# Designing a minibinder for an Asgard macro domain-containing protein

The target is a macro domain-containing protein from the Asgard group.

Target sequence: MKKIAETRYKNLVIQVFHGNITDLTVDAIVNPSNKYLKMDSGIALAIKKAAGKVVEDEAFNILKNYKNQSHLKDYGGFCPIGEAVITTAGNLKPNIKFIIHTPIMNDLIEESNRNRLLSAIRATMQRAYELWWNLGLDKDSVEVKSIAFPAMGIESGGITKKKSAKAIIDGIINQSNTYFVNAPLNNIILCDIDLEMVEEFKNGLKYFEED

Starting binder: MKKRMAVRYKVGDRNIIYVLEKDGDVINIYRLEASDVDLDDFDGELVETVPVKNLSFTELIRIVEELVKKL

A model of the two together, with the target as the first chain:
């Protein structure tokens, strides 16, 4: 695991790492998922192999028993784009506490690949804010101080590494500009095993530095 | 300590901030016209108070959106 670059944006420290996202010490990692939250390929399968099948089973149970998550409603057994599901990190605990599953594939033909990623970033960050707020949940307030994002939409979404990096970064900027929060989130990690993707994340840090 | 967050809307040329404050069993919703806010020291109009019980984050944001529509 190697830190490649760092910048700051408002209250956030933004870091780029080269390595396996499951090797981080971070409160939450993001699973760019399908709508059924099945972890059968790509980064999702890599996460399941490291975290254990229990994480996938938790995600299935949440979709089946939607009343246990106050932000969900009965979508008919799937998680649509614009939503996110939080599970434990399974065998990745205690170094990683949560996995935030957010779909980036859907049947909605009016949405661009960029807009799908923007919606996923928004849902991910809103879910972390909700845990801190403890609204309508049966659990005590939970702090998510850091979130790690991998490349999103490359293999399954047909988007270039450059466009993926820009959409992820623009999504983070949009959330930082849309909501003012005193929630504990202060660290974003952009992490991938692919050096070309890491280079695009590094180059994309310039977007945090624009006026 | 009270938990606060803000949501900013642009309504025409105006910047409107709603501060959402969890205070025990209720959420207090304050409104102010500004481009920025200090959540530890702000002066806003209390426009709504809603119970926390069974309130989702999504429903809370919908309540704020309805308040925006009345502007």

All structures and binding outcomes here are computed predictions, not measurements.

## The binder's helix and first strand

Is Ser56→Gln predicted to improve on the starting binder? Yes, it is an improvement. This loop serine only grazes target Ser70 and His71, whereas glutamine packs against Ser70, probably thanks to its longer reach. Elsewhere, binder Arg4 gains a backbone-to-backbone hydrogen bond with target Asn182. The Gln56 variant becomes the working design.

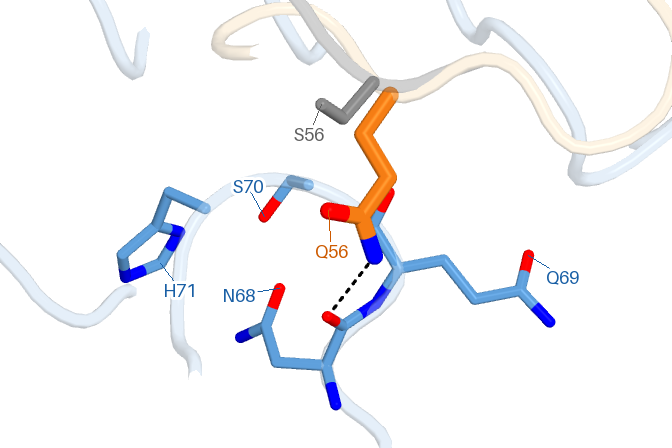
Ser56→Gln near target Ser70 and His71, with the old side chain gray, the new one orange and target residues blue. Here and below, any dashes link polar atoms that lie close in one sampled model; only those that persist from model to model count as bonds in the text.

What does Arg8→Tyr/Asp40→Thr/Phe57→Leu do to predicted binding? It impairs it, and the working design stays. On the first strand, Tyr8 keeps the backbone pairing with target Thr178 but loses arginine's hydrogen bond to Asn177 and trades packing on Phe180 for Val181. Thr40 gives up a faint loop contact with target Asn182. In the helix, Leu57 reaches target Gln126 and Tyr129 but leaves Trp133 and Leu135. Binder Thr58 gains hydrogen bonds, yet the set loses overall, and no single substitution can be blamed.

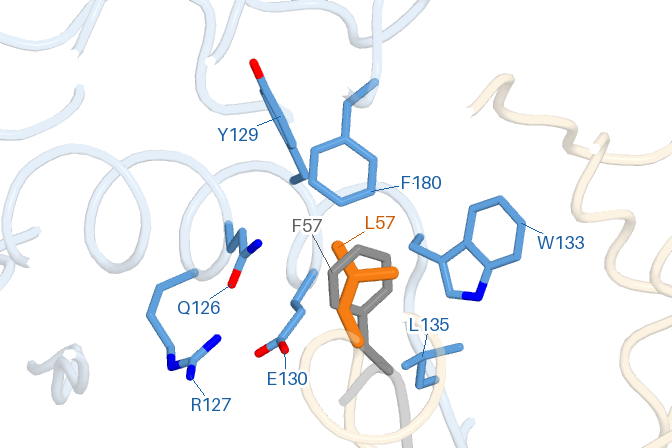
Phe57→Leu with target Gln126, Tyr129, Glu130, Trp133 and Leu135.

Is the Arg4→His variant expected to bind more tightly than the working design? No, less tightly, so arginine stays. Arg4 hydrogen-bonds to target Asn182 through its backbone, while His4 merely brushes that residue and its neighbors. Binder Met5 also comes off target Val181. A side chain can apparently affect how well the strand beneath it sits.

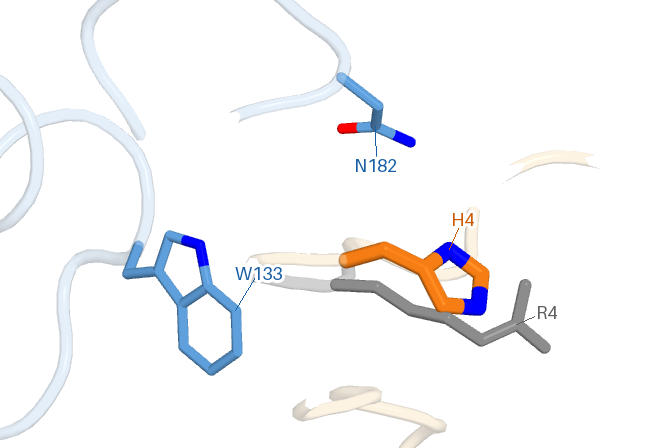
Arg4→His beside target Trp133 and Asn182.

Does Phe57→Ile leave modelled binding intact? No, it impairs it and is dropped. Phenylalanine lies against target Glu130, Trp133 and Leu135. Isoleucine adds Gln126 but misses Trp133, and binder Lys22 stops packing on that tryptophan too. Since leucine also missed it, an aromatic ring may be better shaped to reach the indole.

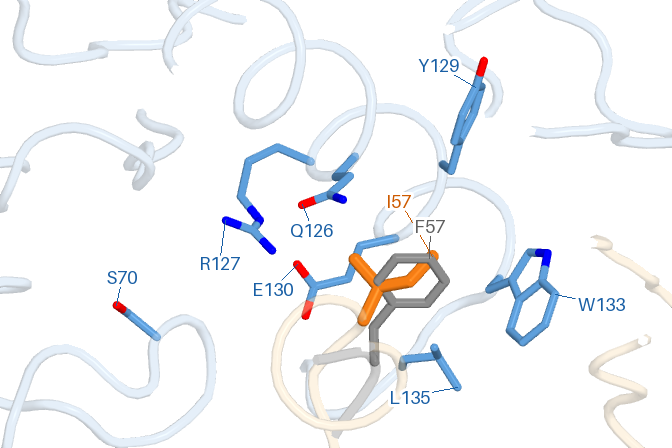
Phe57→Ile among target Gln126, Glu130, Trp133 and Leu135.

Is predicted binding preserved with Thr58→Ser? Yes, essentially. Removing the methyl group reduces this helix residue's packing on target His71 to a light touch, which suggests that the contact contributes little. The working design keeps threonine.

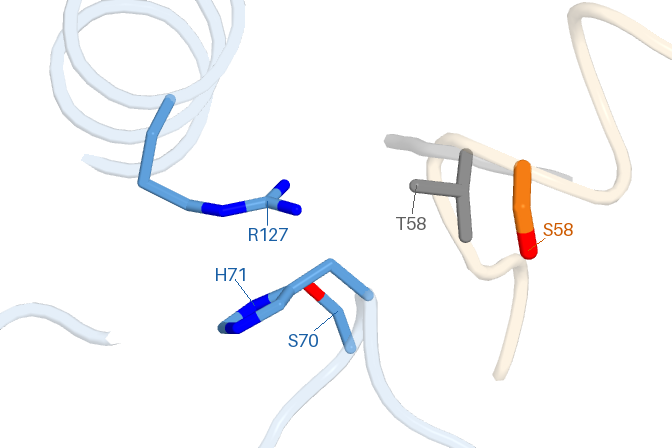
Thr58→Ser near target Ser70, His71 and Arg127.

## Along the target's strand and its neighboring helix

Is Arg8→Thr/Glu21→Tyr/Ser35→Trp a predicted improvement on the working design? No, it is a large setback and is discarded. Thr8 loses the hydrogen bonds to target Asn177 and Thr178 and the packing on Phe180. Tyr21 in the second strand and Trp35 in a loop find no steady partner, where their predecessors skimmed target Trp133 and Phe180, respectively. Binder Arg4 also loses its backbone pairing with target Asn182. Loosening at both ends of the first strand is a plausible cause, though the substitutions are not separated.

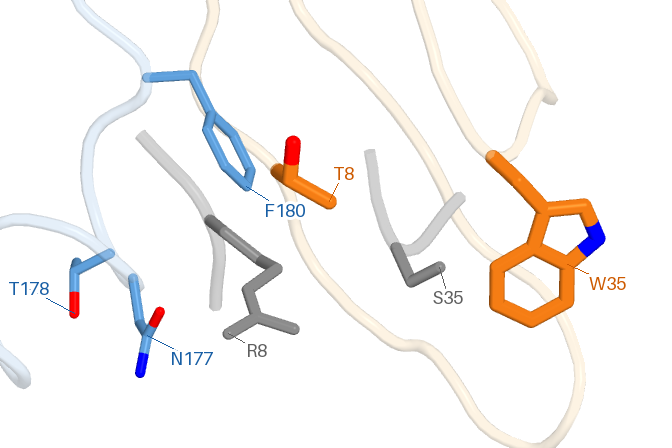
Arg8→Thr and Ser35→Trp with target Asn177, Thr178 and Phe180.

How does Arg4→Ser/Ile17→Trp/Ile61→Phe affect computed binding? It weakens it, and none of them is kept. Ser4 retains only part of the backbone hydrogen bonding to target Asn182, and Trp17, in the second strand, loses a marginal contact with Phe180. In the helix, Phe61 packs broadly on target Gln126, Tyr129, Glu130 and Tyr179. However, the binder shifts, and its Met5 and Ala6 lose packing along the target's strand. The new helix contacts may come at the strand's expense.

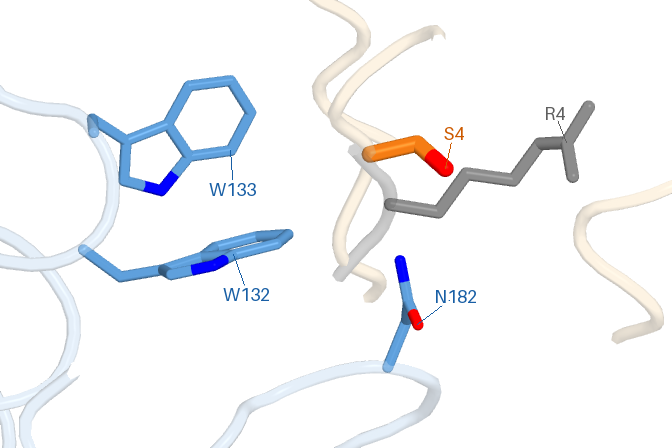
Arg4→Ser with target Trp132, Trp133 and Asn182.

Is the Lys2→Arg variant predicted to bind more tightly? No, about as tightly, so lysine remains. This residue in the opening loop goes from grazing target Asn182 to hydrogen-bonding with it. The bond comes from the backbone, and exchanging one long, positive side chain for another seems to matter little.

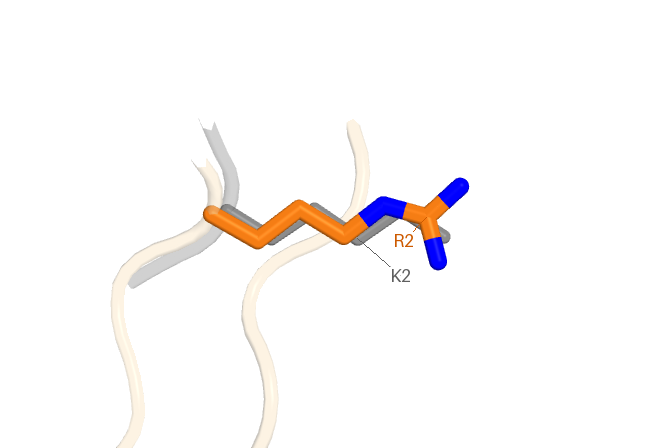
Close-up of Lys2→Arg, with no target residue near enough to be drawn.

Does Asp36→Phe leave predicted binding intact? Yes, essentially untouched, and aspartate is retained. The new ring packs on target Phe180, which aspartate hardly reaches. Pairing aromatic rings is chemically reasonable, but from this loop it brings no clear gain.

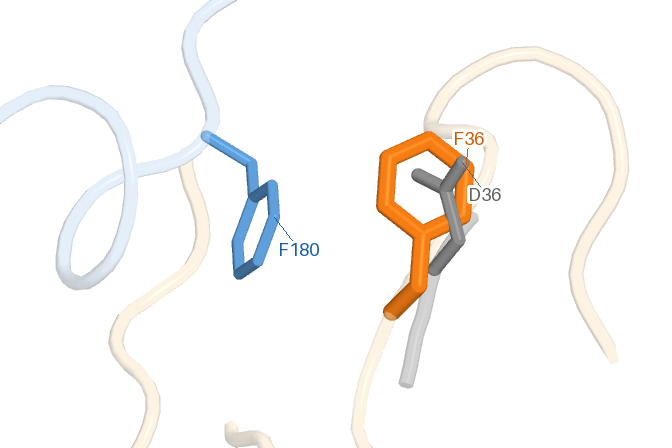
Asp36→Phe beside target Phe180.

Is modelled binding preserved with Arg4→Glu? No, it is reduced, and the substitution is dropped. Like histidine, glutamate loses the backbone hydrogen bonds to target Asn182. Binder Gln56 also leaves target Ser70, and binder Arg8 comes close to the like-charged target Lys10. The charge reversal could contribute, but it would not explain the histidine result.

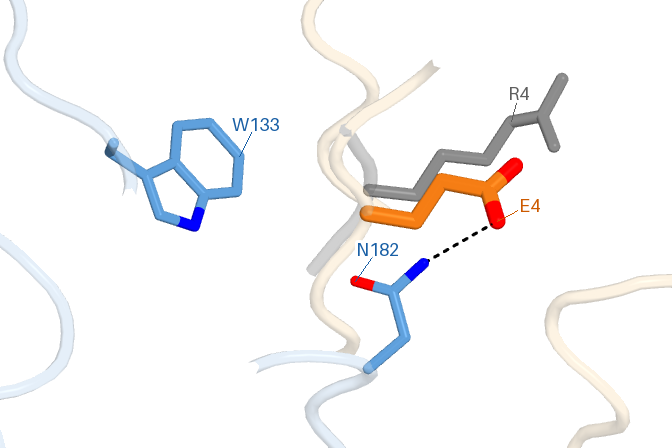
Arg4→Glu near target Trp133 and Asn182.

Is Arg4→Gln predicted to improve on the working design? No, it is a step backward, so Arg4 stays. Neutral glutamine also loses the hydrogen bonds to target Asn182. Binder Leu20 and Lys22 come off target Trp133, and binder Val37 comes off Phe180. The common thread at position 4 appears to be weakened backbone bonding, whatever the replacement's charge.

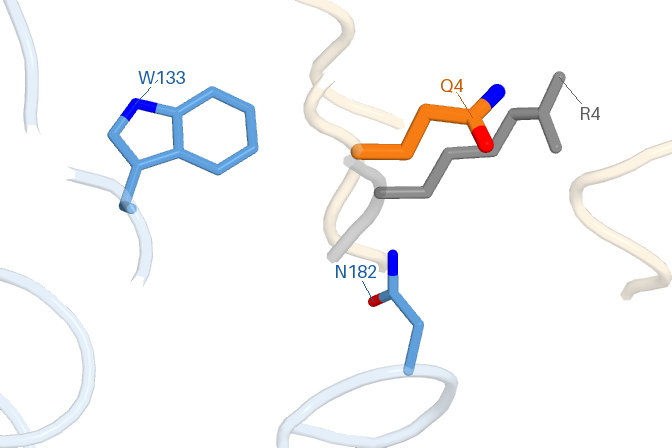
Arg4→Gln near target Trp133 and Asn182.

What does Ala6→Val do to expected binding? It impairs it, and alanine is kept. Both residues pair with the backbone of target Phe180 and pack against it. The losses lie elsewhere: binder Lys22, Val37 and Leu39 stop packing on target Trp133, Phe180 and Val181, respectively. Valine generally suits strands, but its extra bulk here may hold the surrounding binder away from the target.

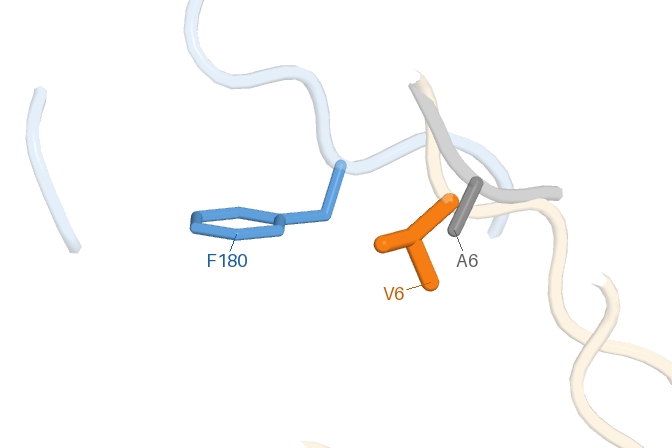
Ala6→Val against target Phe180.

## The start of the binder's helix

Is the Phe57→Tyr variant predicted to bind more tightly? Yes, more tightly, and it becomes the working design. Tyrosine keeps the packing on target Glu130 and Trp133, gives up Leu135, and adds Gln126 and Tyr129. It also hydrogen-bonds to Gln126. A ring tipped with a hydroxyl seems well matched to this target helix, where aromatic and polar side chains sit together.

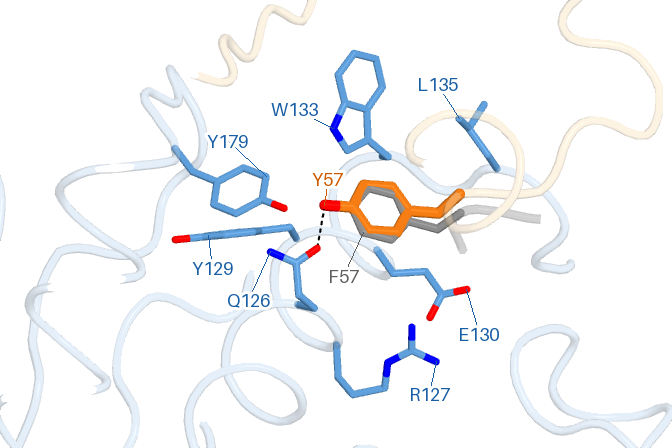
Phe57→Tyr with target Gln126, Tyr129, Glu130, Trp133 and Leu135.

Does Gln56→Ser/Tyr57→Phe/Lys70→Glu leave computed binding intact? No, it impairs it greatly, and the working design stands. Phe57 lacks the hydrogen bond to target Gln126 and, in this model, the packing on Tyr129 and Trp133. Position 56 makes only glancing contacts either way, and binder position 70, in the helix, has no steady partner. Binder Lys2 and Arg4 also lose backbone bonds to target Asn182. Undoing both earlier gains probably explains much of the drop, although Glu70 may contribute.

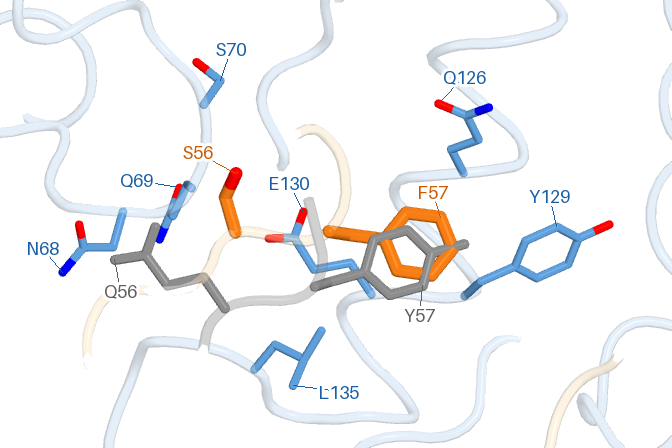
Tyr57→Phe and Gln56→Ser with target Ser70, Gln126, Tyr129, Glu130 and Leu135.

Is predicted binding preserved when Thr58→Ser is made alongside Tyr57? Yes, essentially, and threonine again stays. Here threonine only brushes target His71, while serine packs on Gln69, and binder Ile27 picks up target Leu135. Either small hydroxyl side chain appears adequate.

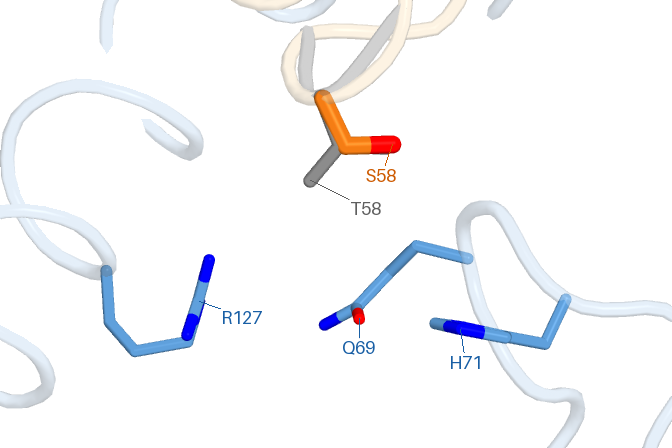
Thr58→Ser near target Gln69, His71 and Arg127.

## Around target Phe180 and Asn182

Is Arg4→Val/Leu39→Val/Leu60→Ala a predicted improvement on the working design? Yes, and all three are carried forward. Val4 keeps the backbone bonds to target Asn182 and packs on it too. In its loop, Val39 covers target Phe180, Val181 and Asn182 as leucine did, while Ala60 in the helix trades a faint contact with Leu135 for one with Trp133.

Elsewhere, binder Lys22 gains a hydrogen bond to the target's Trp133 backbone, Asp36 packs on target Phe180, and Asp40 bonds to target Asn182. Binder Lys3 and Met5 lose contacts with target Ser141 and Tyr179. Smaller side chains may let the surfaces settle together, but this step cannot apportion the credit.

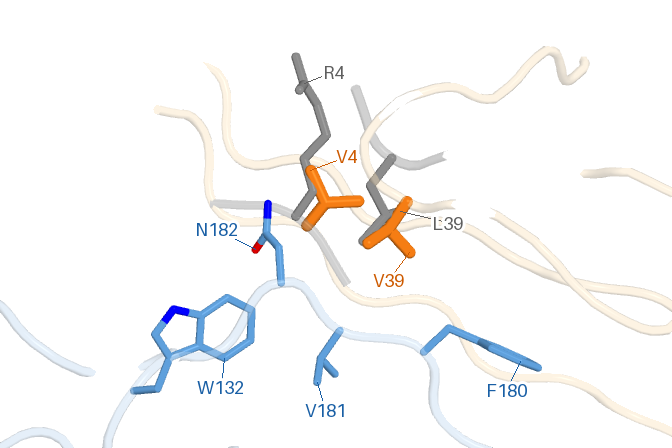
Arg4→Val and Leu39→Val with target Trp132, Phe180, Val181 and Asn182.

What does Val4→Arg do to predicted binding? It leaves it about unchanged, so valine stays. Arginine loses the packing on target Asn182 but keeps the backbone bonds, and binder Asp40 now packs there. The previous gain therefore probably owes more to Val39, Ala60 or both. Valine's adequacy also suggests that position 4 does not need a positive charge.

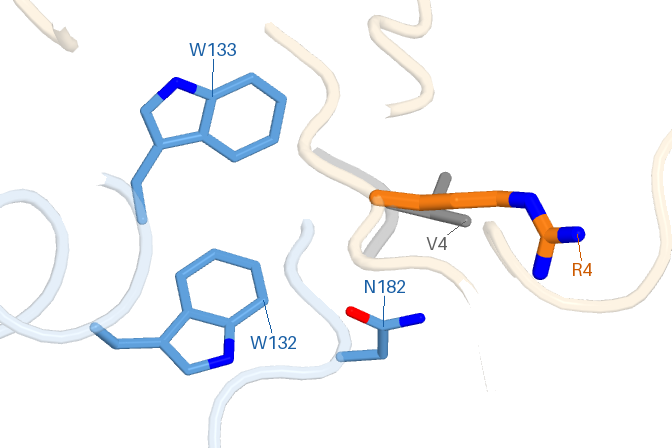
Val4→Arg with target Trp132, Trp133 and Asn182.

Is the Asp36→Glu variant expected to bind more tightly? No, about as tightly, and aspartate remains. Both acids pack on target Phe180. Together with the earlier phenylalanine result, this suggests a tolerant loop position.

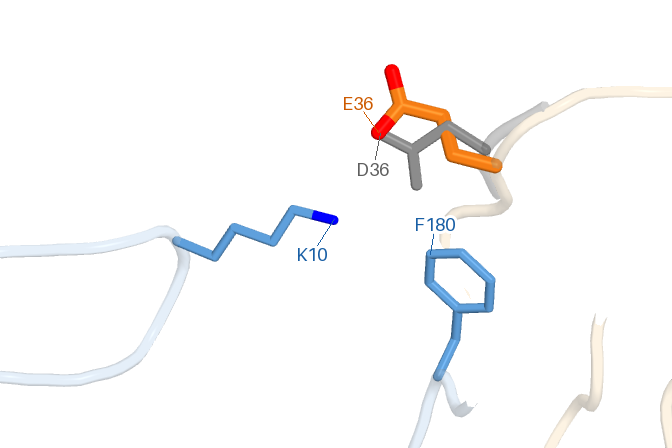
Asp36→Glu near target Lys10 and Phe180.

## The whole interface

The best design carries Arg4→Val/Leu39→Val/Ser56→Gln/Phe57→Tyr/Leu60→Ala. It is predicted to bind far better than the starting binder, with a confidently modelled interface.

Final binder: MKKVMAVRYKVGDRNIIYVLEKDGDVINIYRLEASDVDVDDFDGELVETVPVKNLQYTEAIRIVEELVKKL

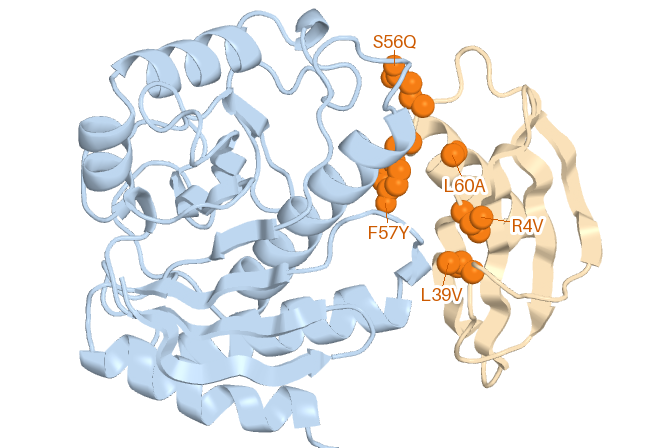
The final complex, with the target pale blue, the binder pale orange and side chains that differ from the start as orange spheres.

The predictions favor a binder strand paired along the target's strand, with positions 4, 6 and 8 bonding to Asn182, Phe180 and Thr178. Position 4 does well with valine or arginine, which preserve that pairing. Position 6 prefers alanine to valine. Arg8 also bonds to target Asn177, though its replacements were only tested in combinations.

On the target's helix, the models favor tyrosine at binder position 57, reaching Trp133 while hydrogen-bonding to Gln126. Binder Lys3, Met5, Lys22 and Ile27 also pack around Trp133. Glutamine is preferred to serine at binder position 56, and the smaller Val39 and Ala60 are favored as a pair. Positions 2, 36 and 58 tolerate the alternatives tried.

The predictions argue against histidine, glutamate or glutamine at position 4, extra bulk at 6, and aliphatic side chains at 57. They also discourage large aromatic additions accompanied by looser strand contacts, since new packing helps little when the existing interface gives way.